# Replacing side chains in a nanobody against an EthD domain protein

The target is an EthD domain-containing protein from Sphingomonadaceae: MMFKVMWLMKRKAGTSMQDLIDYYESTHSVLGAKLFKENNFRPVKYMRKYLHPMGDPMSEGENSRETEPEYDVAMEMWFHSREDFDRLVEFASSEAVADMIIADERRFLDRERRAVFILEEHETHFG

The starting nanobody, numbered sequentially along its chain, is: QVQLQESGGGLVQAGGSLRLSCAASGNTLGIFRMGWYRQAPGKERELVAGIFSSGSTNYADSVKGRFTISRDNAKNTVYLQMNSLKPEDTAVYYCAVEELEYGGYRFRPSYWGQGTQVTVSS

Here is the predicted structure of the unmutated complex.
Amino acid sequence: MMFKVMWLMKRKAGTSMQDLIDYYESTHSVLGAKLFKENNFRPVKYMRKYLHPMGDPMSEGENSRETEPEYDVAMEMWFHSREDFDRLVEFASSEAVADMIIADERRFLDRERRAVFILEEHETHFG
Amino acid sequence: QVQLQESGGGLVQAGGSLRLSCAASGNTLGIFRMGWYRQAPGKERELVAGIFSSGSTNYADSVKGRFTISRDNAKNTVYLQMNSLKPEDTAVYYCAVEELEYGGYRFRPSYWGQGTQVTVSS
């Protein structure tokens, strides 16, 4: 069973969704992939899911209408095991790596508006 | 919120062994690092050993080669095997969950157990 983690993140104030996509895809994700390769980390997937808001007519209140979303991107990483994720966390928590990641994230993200989740999935199969 | 319960302390003669246990309960999914600290009377609390959820370990110089930290992920429990005990190891031993300091590079304790007394007689 895959171990899946999702980060929800908000873009830096004063930037557009396109600014977010451009920087994340051209620069930050490339930095991440390079760090993974150089340090023998092999996530099964590393995905950025950009969140374009729409209203939900089945909702009440604010959810029934398009509003400024709380987050702009859901980034997921998938691992073969919790232990693989834990090794990545340990690596990323070293001073040099942590400083590099934080500095780059500040160029395009609001680091105070983020959340992280371990995903527990339940699926209905239509057969 | 994490709750920690230590056990396994007691009185032992110098050269003896003890095994401490620390069981974590509550929201344990976010636990990445746990450690054992100790505090002797009149001294500051000091790190003895730490273990990352990946299995990586670190030890205070004073206990290297004598103490071994380990974990049982299924039970959310960490252990401290203490061998070749000396009177200077006498202290209250505390289990802790450690979190990364904001913007930093070091884990620091955020949740503590109530402690278990270890007394080593000569």

All structures and binding outcomes here are computed, and none is measured.

What happens with S53G in the nanobody's CDR2 loop and Y105R in its CDR3? The variant ranks lower, so the starting sequence remains the working design. Neither can be placed reliably on the target, which leaves no contacts to compare.

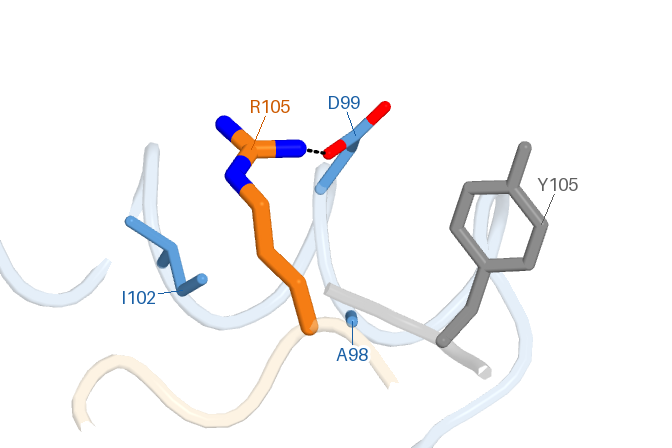
Y105R near target A98, D99 and I102, with the old binder overlaid on the new pose, the old side chain gray, the new one orange and target residues blue. Throughout, dashed lines are the polar contacts of just the one model drawn; the text counts only contacts that most of the models share.

How about F32P in CDR1 with F107Y in CDR3? This is a poorer predicted binder and is dropped. Proline restricts the backbone and tyrosine adds a hydroxyl, but the binding geometry is too uncertain to blame either.

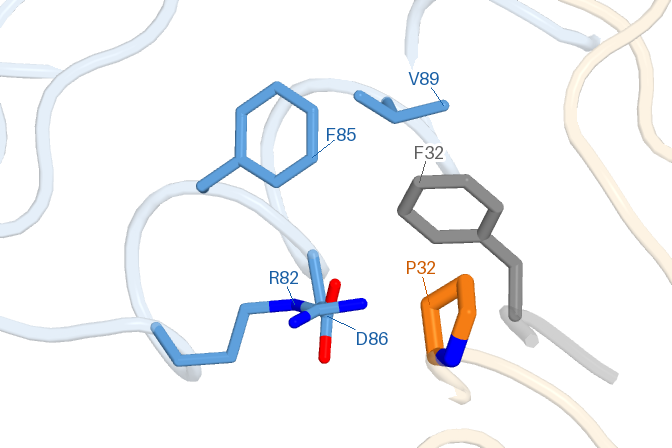
F32P beside target R82, F85, D86 and V89.

What do S53E in CDR2 and G103H in CDR3 do? By the model, they make binding less likely. Both put larger side chains where small residues sit, and the nanobody still has no clear placement.

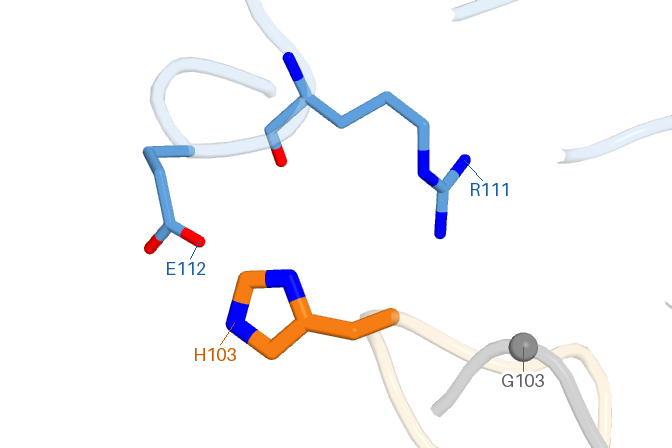
G103H near target R111 and E112, with the old binder overlaid.

How does the conservative pair F32Y in CDR1 and L100I in CDR3 fare? It ranks below the start. An extra hydroxyl and a shifted branch are modest changes, and no dependable contacts explain their cost.

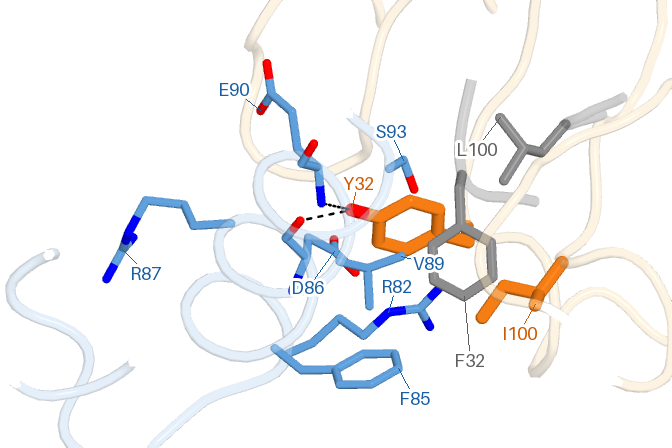
F32Y and L100I with target residues including F85, D86 and V89.

What about L29V in CDR1 with F52Q in CDR2? The result is expected to be a weaker binder. Both replacements shed hydrophobic surface, though whether that surface meets the target is unresolved.

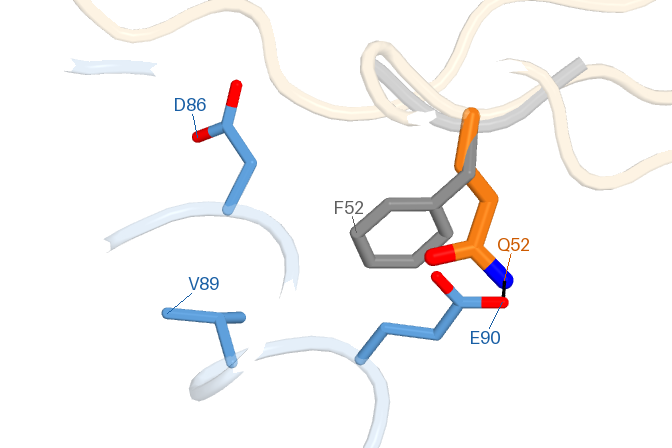
F52Q near target D86, V89 and E90.

What does G104R do alone in CDR3? It ranks lower, and the start is still the working design. Arginine brings bulk and charge at the expense of glycine's flexibility, but the uncertain structure cannot show which matters.

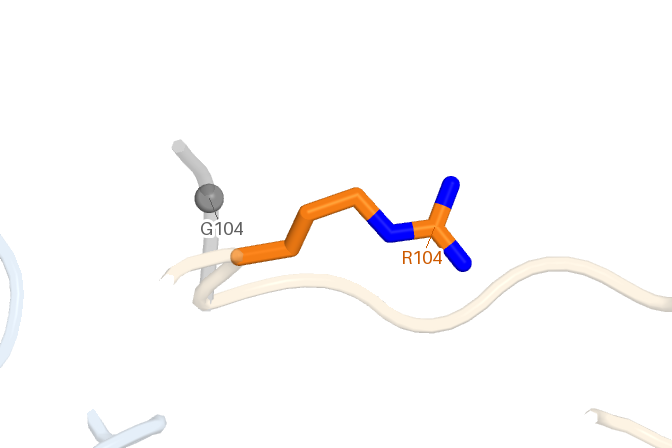
G104R with the old binder overlaid and no target residue close enough to draw.

What follows from Y102N and Y105F, both in CDR3? This variant is a better predicted binder and becomes the working design. The nanobody now takes up a definite position, with N102 making a backbone hydrogen bond to target R114 and F105 resting against target A92 and I101. Losing the hydroxyl at 105 plausibly suits those nonpolar neighbours, although either replacement could account for the gain.

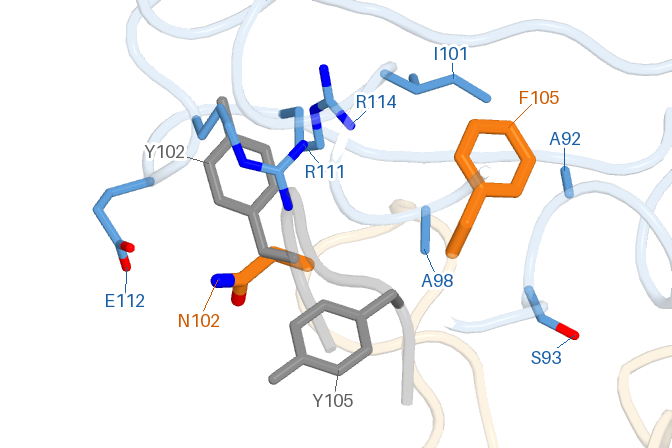
Y102N and Y105F near target A92, I101 and R114, with the old binder overlaid.

What if the same positions take N102E and F105V? The variant ranks lower and is set aside. Its placement becomes uncertain, so neither the bond to target R114 nor the contacts with A92 and I101 can be counted on. Valine may be too short for that patch, but the new charge could also contribute.

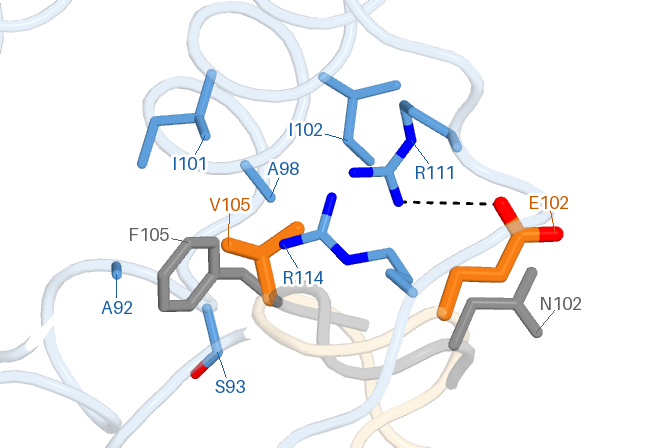
N102E and F105V with target residues including A92, I101 and R114.

How does F107Y fare on its own? The model finds it less likely to bind. In the working design, this CDR3 ring lies against target V89 and S93, and with tyrosine the complex loses its defined arrangement. The added hydroxyl may be hard to accommodate there, so F107 stays.

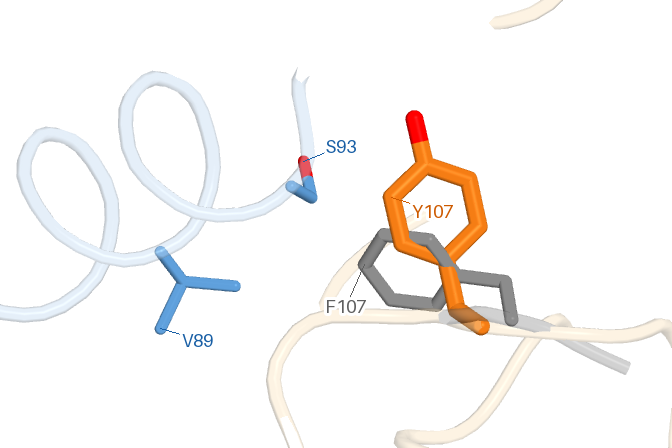
F107Y beside target V89 and S93.

What comes of two leucines, F52L in CDR2 and G104L in CDR3? They give a far poorer predicted binder, and neither is kept. Beforehand, F52 leans on target E90 and G104 just grazes target R114. Afterwards there is no reliable placement, perhaps because a ring is missing at 52 or because the loop needs glycine at 104.

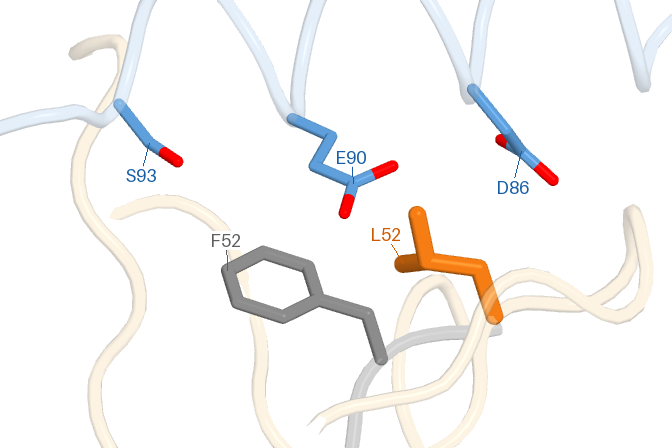
F52L near target D86, E90 and S93.

What does one extra methyl group, S54T in CDR2, do? The variant ranks higher and is the new working design. T54 keeps serine's hydrogen bond to target E90 and also nestles against D86, R87 and E90 on the target helix. Elsewhere, binder F52 gains contact with target V89, while binder I31 loses a backbone hydrogen bond to target R82. Threonine probably helps by filling space while preserving the hydroxyl.

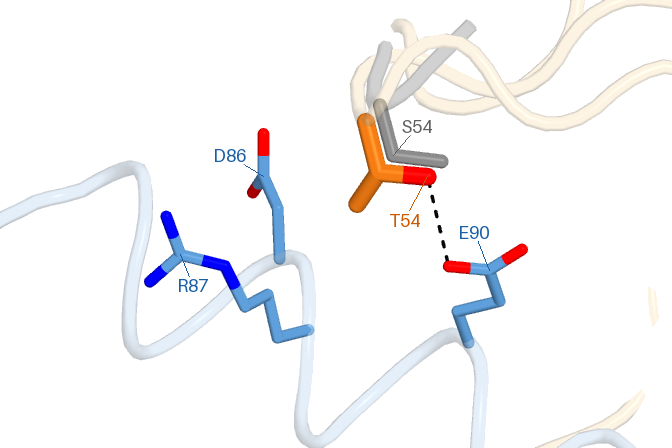
S54T beside target D86, R87 and E90.

What about F32L in CDR1 with G103W in CDR3? Binding is expected to be weaker, so the working design stands. F32 spans target R82, F85, D86 and V89, whereas leucine reaches only V89. W103 presses against target W7 but gives up glycine's backbone hydrogen bond to it. The bond from binder I31 to target R82 returns, apparently without making up for these losses.

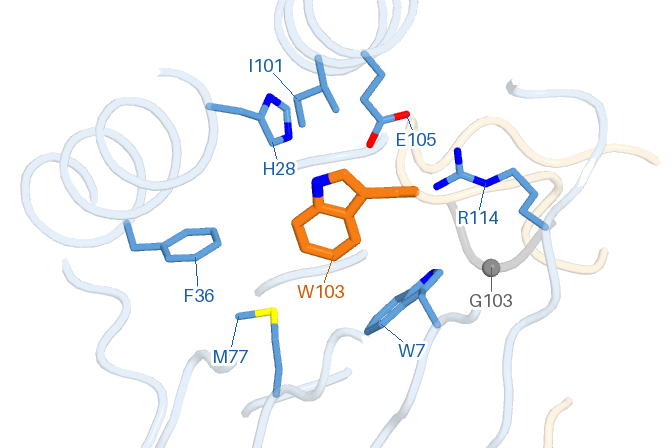
G103W among target residues including W7, F36 and M77, with the old binder overlaid.

How do E98A and F107L in CDR3 change things? The variant is a far better predicted binder, and both replacements enter the working design. L107 touches target V89 and S93, where the ring by this stage reaches only S93. Binder F105 gains target W7 and loses I101, and binder F52 loses target V89. Position 98 has no lasting target contact before or after. Leucine may fit the helix better, or removing glutamate may help indirectly, and the pair cannot separate these explanations.

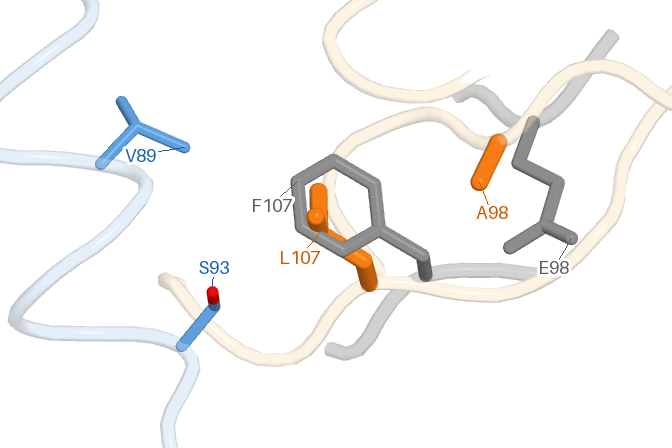
E98A and F107L with target V89 and S93.

What if F52L in CDR2 accompanies the reversal L107F? This ranks far lower and is discarded. Position 52 still meets target E90, and position 107 still meets target V89 and S93, so the contacts do not explain the drop.

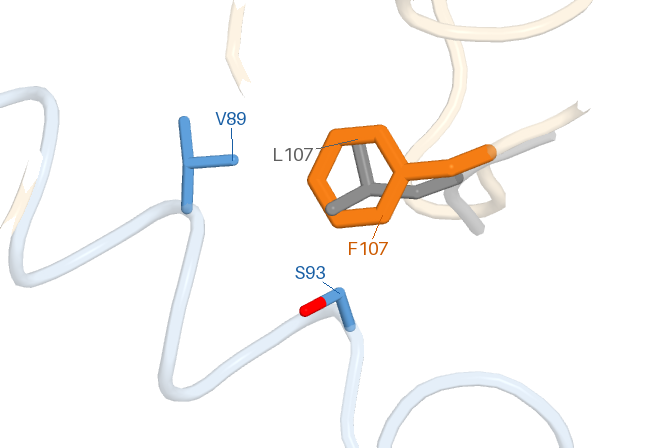
L107F beside target V89 and S93.

What happens with G103F and F105Q in CDR3? The nanobody is less likely to bind, by the model, and neither is retained. F103 settles among target W7, F36, M77, L88 and I101 but loses the backbone bond to W7. Q105 only brushes the target, where F105 sits against W7, V89 and A92. Binder F52, L100 and E101 gain contacts, yet N102 loses its hydrogen bonds to target E112 and R114, and R106 leaves target I102. New hydrophobic contact seems not to repay the disruption along the loop.

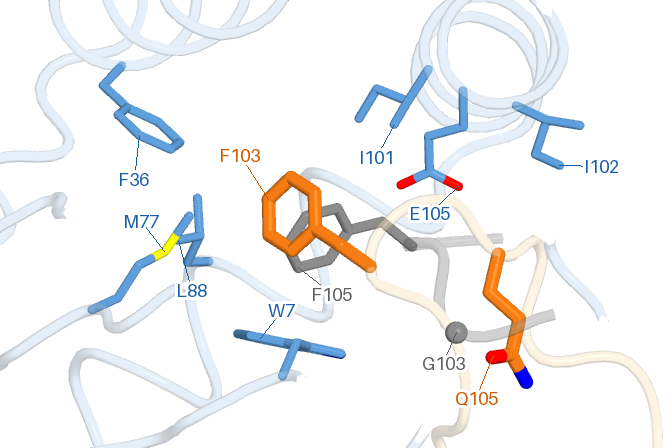
G103F and F105Q near target W7, F36, M77 and I101, with the old binder overlaid.

How does F52L fare alongside F105I? The pair is expected to bind far more weakly and is dropped. L52 still touches target E90. I105 keeps target A92 and adds A98, but loses W7 and V89. Binder L100 also loses target V89 and N102 loses its hydrogen bonds, despite new backbone bonds from binder I31 and G103. Every variant containing F52L falls steeply, which casts suspicion on it, although it never appears alone.

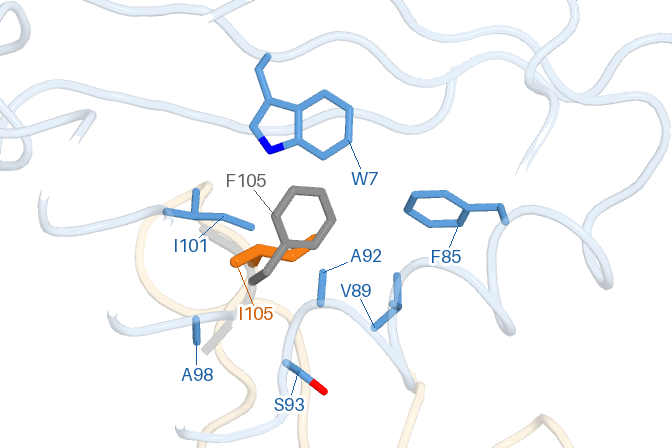
F105I with target residues including W7, V89, A92 and A98.

What do N102H and G103T do in CDR3? They make a poorer predicted binder, leaving the working design unchanged. H102 keeps the backbone bond to target R114 and lies against that residue, but loses asparagine's hydrogen bond to target E112. T103 bonds to target R111 in place of W7. Trading an anchor on a strand for one on a loop may be unfavourable.

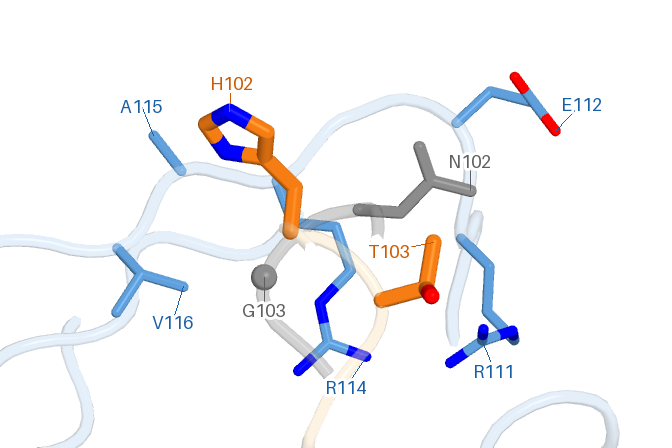
N102H and G103T near target R111, E112 and R114.

What about F52G with S56E, both in CDR2? The variant ranks lower and is not carried forward. Glycine gives up the ring's contact with target E90, and E56 puts a negative charge beside that same acid, where serine offers a hydrogen bond. Binder N102 also loses its bond to target E112. Repulsion and lost packing are both plausible causes.

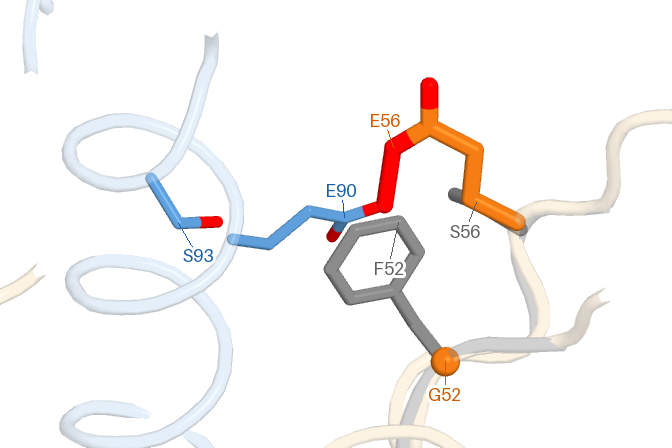
F52G and S56E near target E90 and S93.

The best design overall carries S54T, E98A, Y102N, Y105F and F107L, and ranks far higher than the start, with a confidently modelled interface: QVQLQESGGGLVQAGGSLRLSCAASGNTLGIFRMGWYRQAPGKERELVAGIFSTGSTNYADSVKGRFTISRDNAKNTVYLQMNSLKPEDTAVYYCAVAELENGGFRLRPSYWGQGTQVTVSS

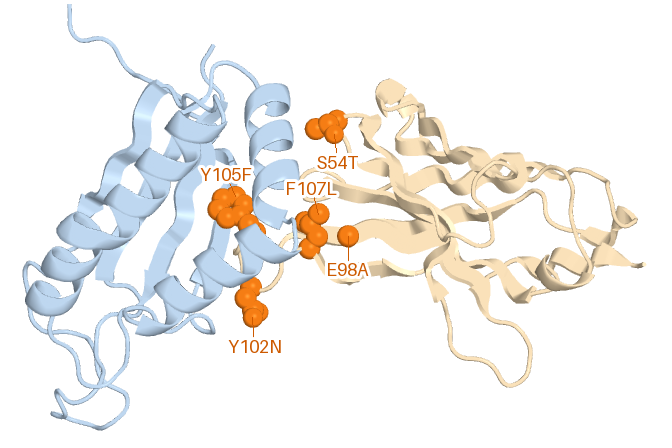
The final complex, with the target pale blue, the binder pale orange and side chains that differ from the start as orange spheres.

The predictions favor a binder that covers the target helix from R82 to S93 with two kinds of chemistry. Hydrophobic binder residues F32, L100, F105 and L107 gather around target V89, with the ring at 32 extending to target F85 and the ring at 105 to target W7 and A92. Small hydroxyl side chains serve the helix's acids, as binder S53 bonds to D86, and T54 and S56 bond to E90, which also supports the binder's F52 ring. Threonine at 54 is the only gain traced to a single replacement.

Around that core, the favored design has asparagine at 102 for hydrogen bonds to target E112 and R114, glycine at 103 for a backbone bond to target W7, and arginine at 106 for a salt bridge with target D99. Binder L29 contacts target R82 and I118, while A98 has no steady partner.

The predictions argue directly against tyrosine in place of phenylalanine at 107 and, in the starting sequence, arginine at 104. More tentatively, since the evidence comes from paired replacements, they discourage removing the rings at 32, 52 and 105, enlarging glycine 103, or placing an acid next to target E90.